User: The target is a response regulatory domain-containing protein from unclassified Bacteriovorax.

Target sequence: MTGKYKFLLVDDEPDIREIYEIFLSNILGKDFKFHFFLNGEECMKFMQNNCTPEDKVFVITDINMPVMDGFTLLKNLKESFQKVEVALCSAYDTNDYKCKGRDLGAIEFLPKPVDFERVASMIEERISS

Starting minibinder sequence: SSSSKLRIFIKIIRQLFKMIKTNSSRGKEIAKRLIEKIEESGLSEEDLQELIDIVEEQREENGGEEEDGREVFIELQSRLIEILRKKRR

In silico complex, binder last:
Amino acid sequence: MTGKYKFLLVDDEPDIREIYEIFLSNILGKDFKFHFFLNGEECMKFMQNNCTPEDKVFVITDINMPVMDGFTLLKNLKESFQKVEVALCSAYDTNDYKCKGRDLGAIEFLPKPVDFERVASMIEERISS
Amino acid sequence: SSSSKLRIFIKIIRQLFKMIKTNSSRGKEIAKRLIEKIEESGLSEEDLQELIDIVEEQREENGGEEEDGREVFIELQSRLIEILRKKRR
């Protein structure tokens, strides 16, 4: 029902999609929808085919992924889609990764294992705006 | 990259324990869907036993006096044991 934001989740582990569905539908409601991609290239193709630079999109992406990693995805998204917001996920909680993400335009850095309550909170903020 | 489905299910169980403390009804629904996913996943007997052990450990650490949450974990543990026994037949 929110229609204003599109929510995209990118992670190379296929089973994580079902985990996001279980937790987010419970926290945010059964009508909540998101798009899931196994790598950055699939996410970019979706954006290019289904979105304009004016669309509000929130992307949560793992950093270490085959095909197109999360830093490359972030860079490509920010170059083509001015309203996109990107949060990065990483098992490696280093200042270098945080700084690189911030310099490329990430709005948040999320350590793994993912805190689904935190993810839901970020989504709720955007739905209500 | 991806690793054991076991690690993912352990993460879900730990998040479930956290959630049940604040909302047992939500926790019960998630537990039911989690059991379905575990059963479909084809985990080995050793992995299923580890999940059972994790649930037991979480119950002991989080205290069994939270009446609403306790029933969810008893049901979760009972269903995991049932799945394990079916696999051993």
């Amino acid at each position: 029902m929110t229609g204003k934001y599109k929510f995209l989740l990118v992670d190379d582990e296929p089973d994580i999609r079902e985990i996001y569905e279980i937790f987010l539908s419970n926290i945010l409601g059964k009508d909540f929808k998101f798009h899931f991609f196994l790598n950055g290239e699939e996410c970019m193709k979706f954006m290019q085919n289904n979105c304009t630079p004016e669309d509000k999109v929130f992307v949560i992406t793992d950093i270490n992924m085959p095909v197109m990693d999360g830093f490359t995805l972030l860079k490509n998204l920010k170059e083509s889609f001015q309203k996109v917001e990107v949060a990065l996920c990483s098992a490696y909680d280093t200042n270098d990764y945080k700084c690189k993400g911030r310099d490329l335009g990430a709005i948040e850095f999320l350590p793994k294992p993912v805190d689904f309550e935190r993810v839901a909170s970020m989504i709720e903020e955007r739905i209500s705006s | 990259s991806s690793s054991s489905k076991l690690r993912i299910f352990i993460k879900i169980i730990r998040q479930l324990f956290k959630m049940i403390k604040t909302n047992s009804s939500r926790g019960k629904e998630i537990a039911k869907r989690l059991i379905e996913k575990i059963e479909e996943s084809g985990l080995s007997e050793e992995d299923l036993q580890e999940l059972i052990d994790i649930v037991e450990e979480q119950r002991e650490e989080n205290g069994g006096e939270e009446e609403d949450g306790r029933e969810v974990f008893i049901e979760l543990q009972s269903r995991l044991i049932e799945i394990l026994r079916k696999k051993r037949r």

Model: All structures and binding outcomes here are computed predictions, with no experimental measurement behind them.

User: What happens with binder Ser2 to Asp, Glu29 to Arg and Lys37 to Met?

Model: The variant ranks lower than the starting design, which remains the template for further substitutions. On the binder's second helix, Glu29 normally hydrogen-bonds to target Asn26, while Lys37 forms a salt bridge with target Glu18 and rests against Ile22. Binder Ser2 has no lasting contact. Uncharged methionine cannot keep the bridge, which may contribute, but the variant has no reliably modelled position on the target.

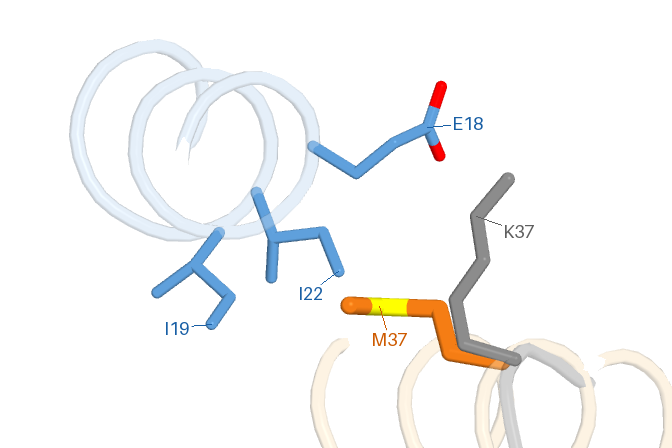
Lys37 to Met is overlaid on the template's pose near target Glu18, Ile19 and Ile22, with the old side chain gray, the new one orange and target residues blue. Dashes in these pictures mark polar contacts in a single prediction; a bond that most other predictions lack is treated as absent in the text.

User: How does Ile30 to Pro fare?

Model: It ranks lower. Binder Ile30 lies against target Phe23 and Asn26, and with proline there the binding arrangement becomes uncertain. Proline lacks the backbone hydrogen that helps hold a helix together, so it probably disturbs the second helix as well as removing a useful nonpolar side chain.

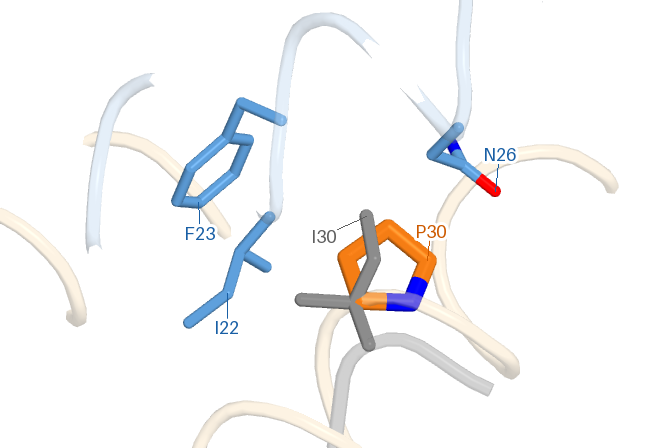
Ile30 to Pro appears beside target Ile22, Phe23 and Asn26.

User: What about Ser3 to Gly, Ile8 to Tyr and Arg26 to His?

Model: The ranking is about the same, so the template stays. On the binder's first helix, Tyr8 keeps isoleucine's contact with target Ile19, reaches Asp15 and hydrogen-bonds to Glu18. In the binder's loop, His26 touches target Ile27 as arginine does and bonds to the backbone of Asn26. Binder Ser24 gains a hydrogen bond to target Glu117, while position 3 stays uninvolved. Added contacts evidently do not guarantee a higher rank.

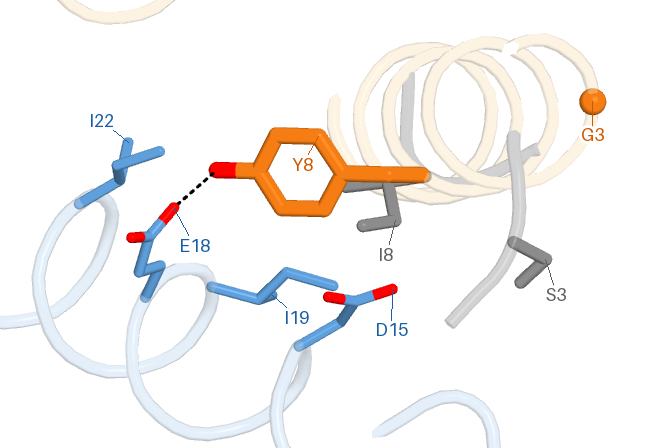
Ile8 to Tyr and Ser3 to Gly are overlaid in the new pose with target Asp15, Glu18, Ile19 and Ile22.

User: And Ser3 to Asn, Gln15 to Arg and Met19 to Lys?

Model: This combination ranks lower. In the template, binder Gln15 and Met19 both meet target Phe23, and the glutamine also touches target Phe116 and bonds to the Val114 backbone. Binder Ser3 makes no stable contact. Positive charges may be costly to bury against this nonpolar patch, though the variant's placement is too uncertain to show it.

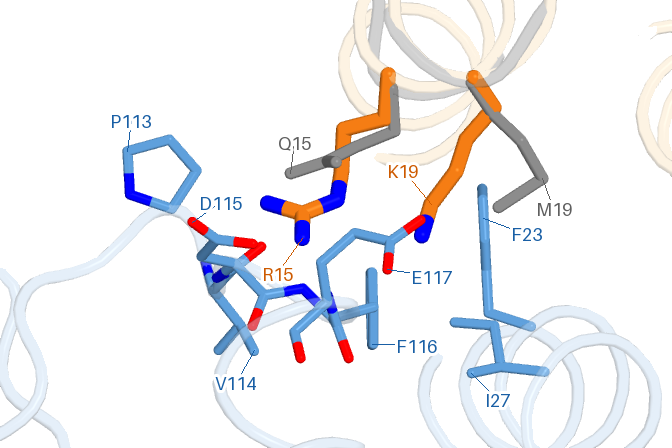
Gln15 to Arg and Met19 to Lys are overlaid on the template's pose near target Phe23, Val114 and Phe116.

User: What comes of Gln15 to Tyr, Met19 to Tyr and Leu34 to Ile?

Model: The design ranks higher and becomes the template, with all three substitutions. Binder Tyr15 gives up glutamine's hydrogen bond but spreads across target Ile19, Phe23, Pro113 and Phe116. Where methionine meets only target Phe23, binder Tyr19 also covers Ile27 and Phe116 and hydrogen-bonds to Glu117. Binder Ile34 just grazes target Ile22, where leucine has no consistent contact.

Elsewhere, binder Lys11 gains a salt bridge to target Glu13, Lys18 meets target Pro113, and Asn23 bonds to target Glu117, while Ile8 leaves target Ile19 and Ile12 leaves target Phe23. Broad rings plausibly suit this hydrophobic surface, but no single substitution can take the credit.

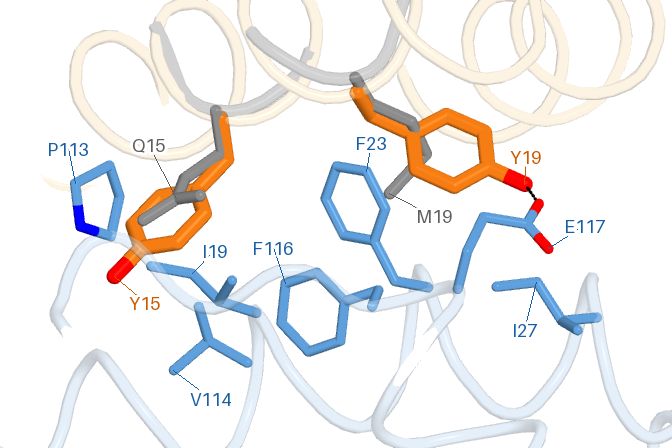
Gln15 to Tyr and Met19 to Tyr are overlaid in the new pose with target Ile19, Phe23, Pro113, Phe116 and Glu117.

User: How about Tyr19 to Phe, Asn23 to Glu and Arg26 to Phe?

Model: That ranks far lower. No dependable pose emerges, so the explanation is an inference. Binder Tyr19 and Asn23 both hydrogen-bond to target Glu117. Phenylalanine lacks the tyrosine's hydroxyl, and glutamate would bring a like charge near that acid. Binder Phe26 also cannot copy arginine's side-chain bond to the backbone of target Asn26.

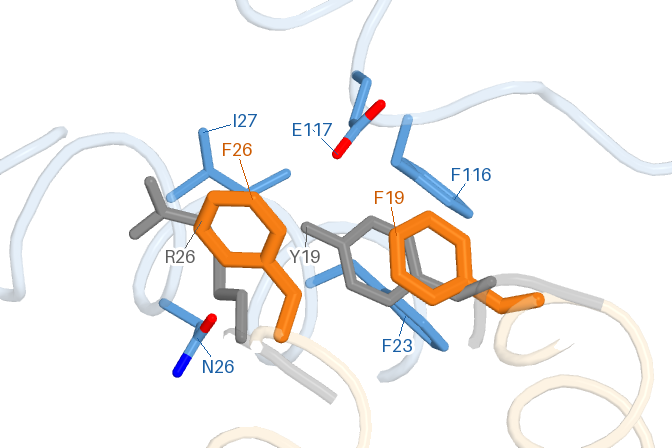
Tyr19 to Phe and Arg26 to Phe appear with target Phe23, Asn26, Ile27, Phe116 and Glu117.

User: What does Asn23 to Tyr do?

Model: On this template it ranks far lower. The substitution removes the binder amide that bonds to target Glu117, and the complex is no longer modelled with confidence. The larger ring may not fit the way this particular template sits on the target.

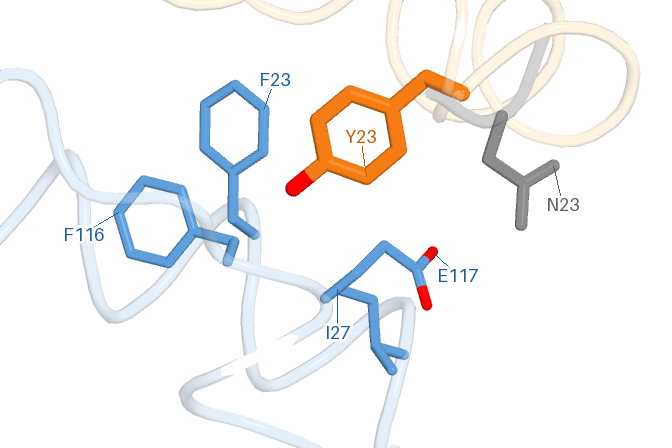
Asn23 to Tyr is overlaid on the template's pose near target Phe23, Ile27, Phe116 and Glu117.

User: What follows from Leu16 to Val, Tyr19 to Trp and Arg33 to Lys?

Model: The result ranks lower. The binder shifts, with Trp19 lying against target Ala91, Lys112 and Pro113, away from tyrosine's site. Binder Val16 loses leucine's faint touch on target Phe23, while Lys33, unlike the arginine, reaches that ring and pairs with target Glu117. Despite new backbone bonds from binder Tyr15 and Arg26, Tyr15 leaves target Phe23 and Lys11 loses its bridge to target Glu13. Tryptophan may be too bulky for the original site.

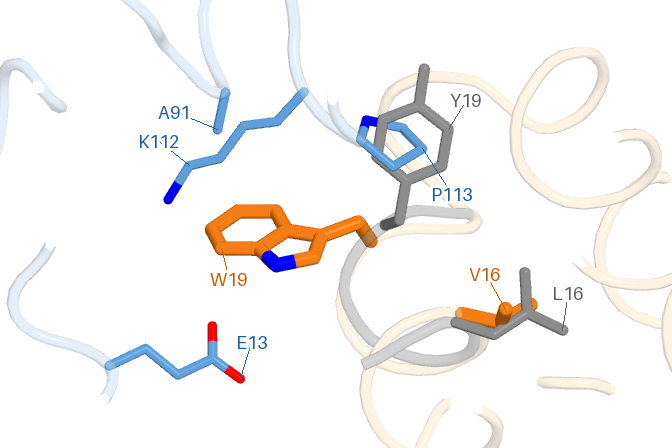
Tyr19 to Trp and Leu16 to Val are overlaid in the new pose with target Glu13, Ala91, Lys112 and Pro113.

User: And Lys11 to Arg, Ile30 to Met and Arg33 to Pro?

Model: Together they rank lower. Binder Lys11 bridges to target Glu13 and Asp15, whereas arginine keeps only the Glu13 bridge and leans on target Ile19. Binder Met30 retains isoleucine's partners, and Pro33 brushes target Asn26 in place of an unengaged arginine. The lost bridge or a proline within the helix could each be responsible.

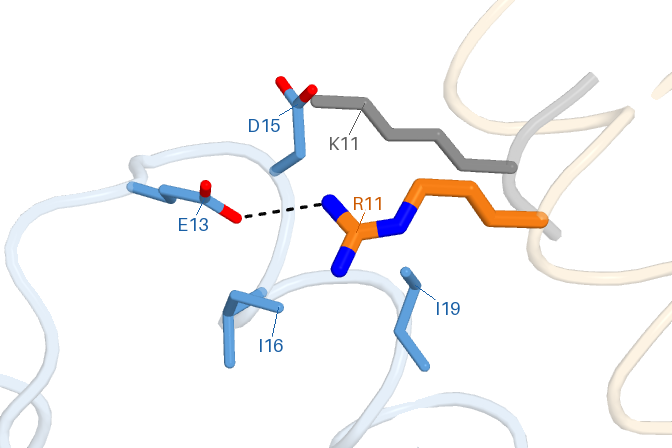
Lys11 to Arg appears beside target Glu13, Asp15, Ile16 and Ile19.

User: How does Lys11 to Ile compare?

Model: It ranks far lower. Isoleucine can offer neither charge nor a side-chain hydrogen bond to target Glu13 and Asp15, the lysine's salt-bridge partners. The variant cannot be placed reliably, but the result suggests that this acidic edge needs a polar neighbour.

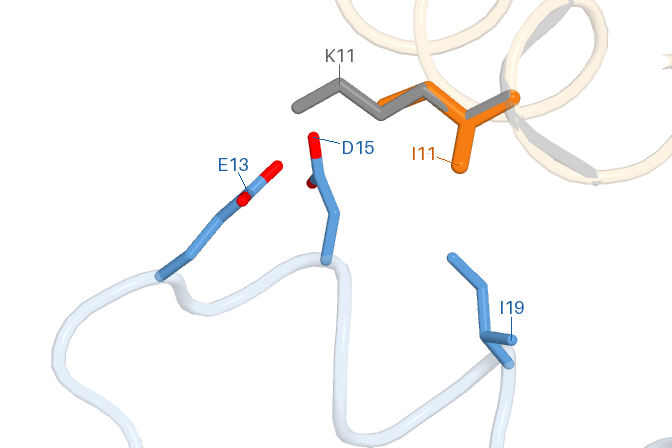
Lys11 to Ile is overlaid on the template's pose near target Glu13, Asp15 and Ile19.

User: What about Ile8 to Leu?

Model: This one ranks higher, and Leu8 joins the template. Either side chain rests against target Asp15, and binder Lys11 now also nestles against target Glu13. Leucine generally suits a helix better than isoleucine, which branches close to the backbone. That may help, since the contacts alone explain little.

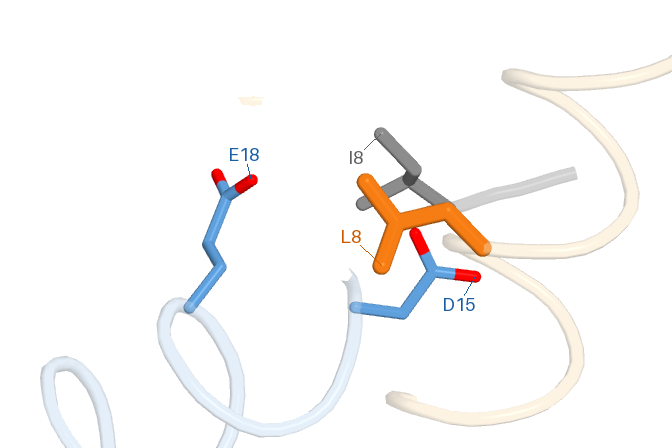
Ile8 to Leu appears beside target Asp15 and Glu18.

User: What happens with Thr22 to Asn, Arg26 to Leu and Ile30 to Met?

Model: The variant ranks far lower. Binder Arg26 bonds to the backbone of target Asn26 and lies along Ile27, whereas leucine only skims target Asn26 and Glu117. Binder Asn22 loses threonine's slight touch on that glutamate, and Met30 adds target Ile27 to isoleucine's contacts. Meanwhile binder Tyr19 trades target Phe23 for Asp115, and Lys18 loses its bond to target Pro113. Removing the arginine is a plausible cause, though this round does not isolate it.

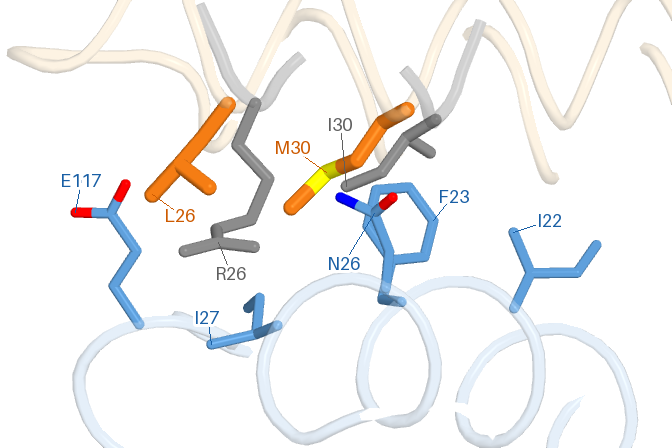
Ile30 to Met and Arg26 to Leu appear with target Ile22, Phe23, Asn26, Ile27 and Glu117.

User: How do Lys11 to Asn, Asn23 to Tyr and Arg33 to Asp fare?

Model: They rank higher, and all three enter the template. Binder Asn11 replaces lysine's salt bridges with a hydrogen bond to target Asp15. Binder Tyr23 leaves asparagine's partner, target Glu117, to lie along the target loop from Pro113 to Asp115 and bond to its backbone. Binder Asp33 hydrogen-bonds to target Asn26, where arginine only grazes target Ile22 and Ser25.

Binder Arg26 also gains a salt bridge to target Glu117, and Tyr15 bonds to the backbone of target Val114, although binder Lys18 and Tyr19 shed some contacts. Since Asn23 to Tyr alone ranks far lower on an earlier template, its effect appears to depend on the surrounding sequence.

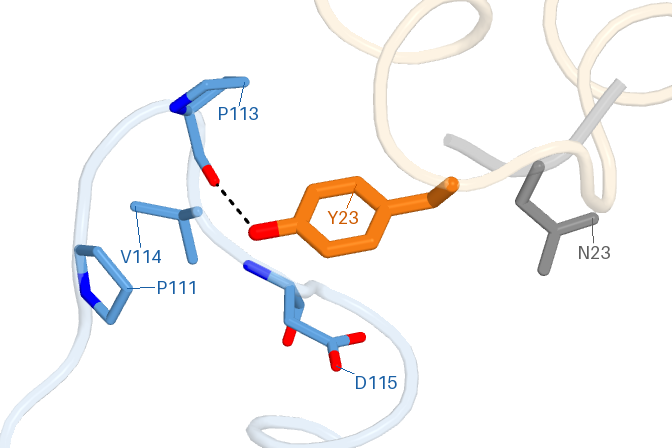
Asn23 to Tyr is overlaid in the new pose with target Pro111, Pro113, Val114 and Asp115.

User: What does Ile12 to Ala do?

Model: The design ranks far lower. Binder Ile12 presses against target Glu18 and Ile22, while alanine scarcely reaches target Ile19 and Phe23. Binder Tyr19 also loses target Phe23 and Phe116, and Tyr23 loses its bond to target Pro113. Isoleucine's bulk probably helps seat the whole first helix.

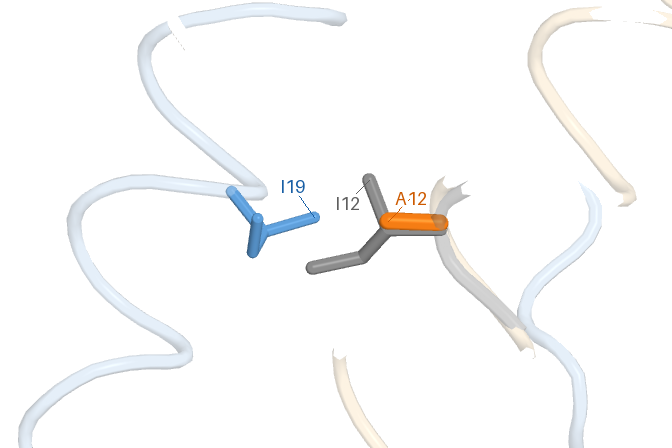
Ile12 to Ala is overlaid in the new pose beside target Ile19.

User: And Lys18 to Leu, Glu29 to Gly and Arg89 to Ala?

Model: They rank about level with the template and are not kept. Binder Leu18 touches target Pro113 just as lysine does, Gly29 turns a faint contact with target Asn26 into a hydrogen bond from its own backbone, and position 89 stays out of the interface. The binder's tyrosines gain bonds to target Glu117 and Asp115 but lose those to Val114 and Pro113, changes that may cancel.

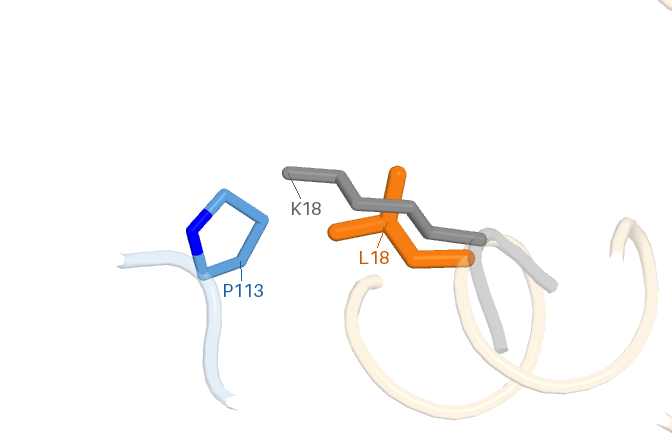
Lys18 to Leu is overlaid in the new pose beside target Pro113.

User: What about Ser2 to Asp with Lys18 to Leu and Glu29 to Gly?

Model: The rank is essentially unchanged, and the template stands. Neither residue at binder position 2 holds onto the target, and the other contacts change as in the previous round. Both rounds suggest that touching target Pro113 does not require a charge at binder position 18.

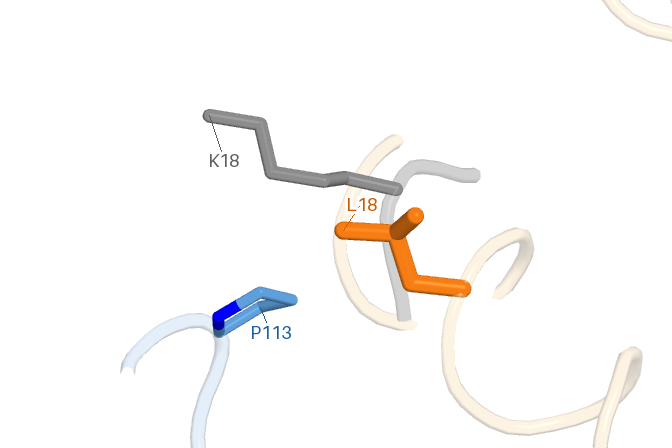
Lys18 to Leu appears next to target Pro113.

User: How does Arg26 to Ser compare?

Model: Serine ranks lower. Binder Arg26 hydrogen-bonds to target Asn26, lies against Ile27 and forms a salt bridge with Glu117, while serine only brushes the first two. Binder Tyr19 picks up target Ile27 and Glu117, but Tyr15 and Tyr23 lose bonds to the target's backbone. Arginine's reach and charge both seem useful here.

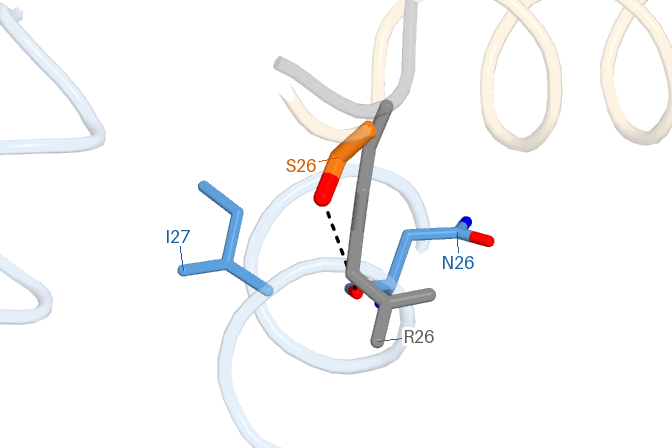
Arg26 to Ser is overlaid in the new pose with target Asn26 and Ile27.

User: What comes of Tyr19 to Phe, Thr22 to Glu and Ser25 to Gly?

Model: This set ranks lower. Binder Phe19 keeps target Phe23 and Phe116 and adds Val114 and Asp115. Binder Glu22 touches target Pro113 as threonine does, and Gly25 loses only a marginal contact with target Glu117. These contacts do not explain the drop, though an added negative charge near the target's acids or a more flexible binder loop might.

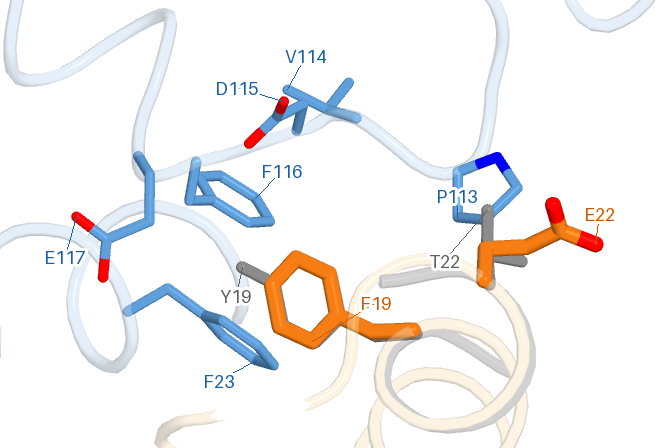
Tyr19 to Phe and Thr22 to Glu appear with target Phe23 and Pro113 through Glu117.

User: What happens with Arg26 to Gln, Asp33 to Asn and Lys37 to Asn?

Model: The variant ranks far lower. Binder Gln26 hydrogen-bonds to target Asn26 and Glu117 but cannot keep arginine's salt bridge. Binder Asn37 still touches target Ile22 but gives up lysine's bridge to Glu18. Binder Asn33 moves its bonding from target Asn26 to Ile22 and Ser25, and binder Lys18 leaves target Pro113. Neutral amides seem poor replacements for these charges, although their separate effects are unknown.

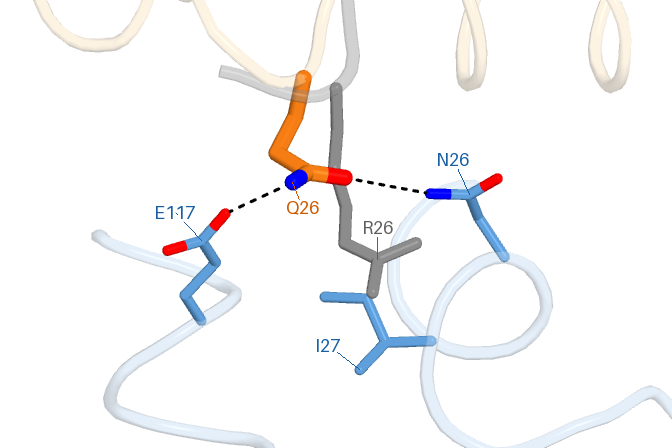
Arg26 to Gln appears beside target Asn26, Ile27 and Glu117.

User: Which design ranks highest overall?

Model: The current template does, with this sequence: SSSSKLRLFINIIRYLFKYIKTYSSRGKEIAKDIIEKIEESGLSEEDLQELIDIVEEQREENGGEEEDGREVFIELQSRLIEILRKKRR

It carries Ile8 to Leu, Lys11 to Asn, Gln15 to Tyr, Met19 to Tyr, Asn23 to Tyr, Arg33 to Asp and Leu34 to Ile. It ranks far higher than the start, and its interface is predicted with confidence.

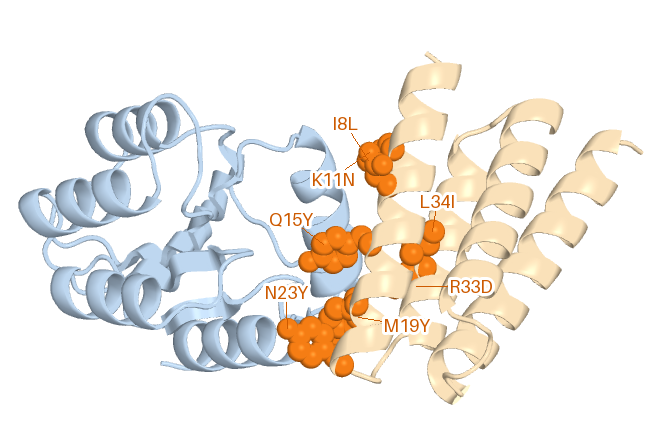
The whole final complex shows the target in pale blue and the binder in pale orange, with side chains that differ from the start as orange spheres.

User: What does this target want from a binder?

Model: The predictions favor a well-filled nonpolar centre. Binder Tyr15 and Tyr19 cover target Phe23 and Phe116, supported by aliphatic side chains: Ile12 against target Ile22, and Leu16 and Ile30 against target Phe23. Leucine is preferred to isoleucine at binder position 8.

Around that centre, they favor polar partners: a hydrogen-bond donor at binder position 11 for target Asp15, arginine at 26 for target Asn26 and Glu117, and probably lysine at 37 for target Glu18. Binder Tyr23 can follow the target's Pro113 to Asp115 loop, but it is favored only in the setting that includes binder Leu8, Asn11 and Asp33.

The predictions argue against shrinking binder Ile12 or Arg26, making position 11 nonpolar, or placing proline in the second helix. Less certainly, because those substitutions come in groups, they also disfavor positive charges at binder positions 15 and 19, tryptophan or phenylalanine at 19, and acids at 22 or 23.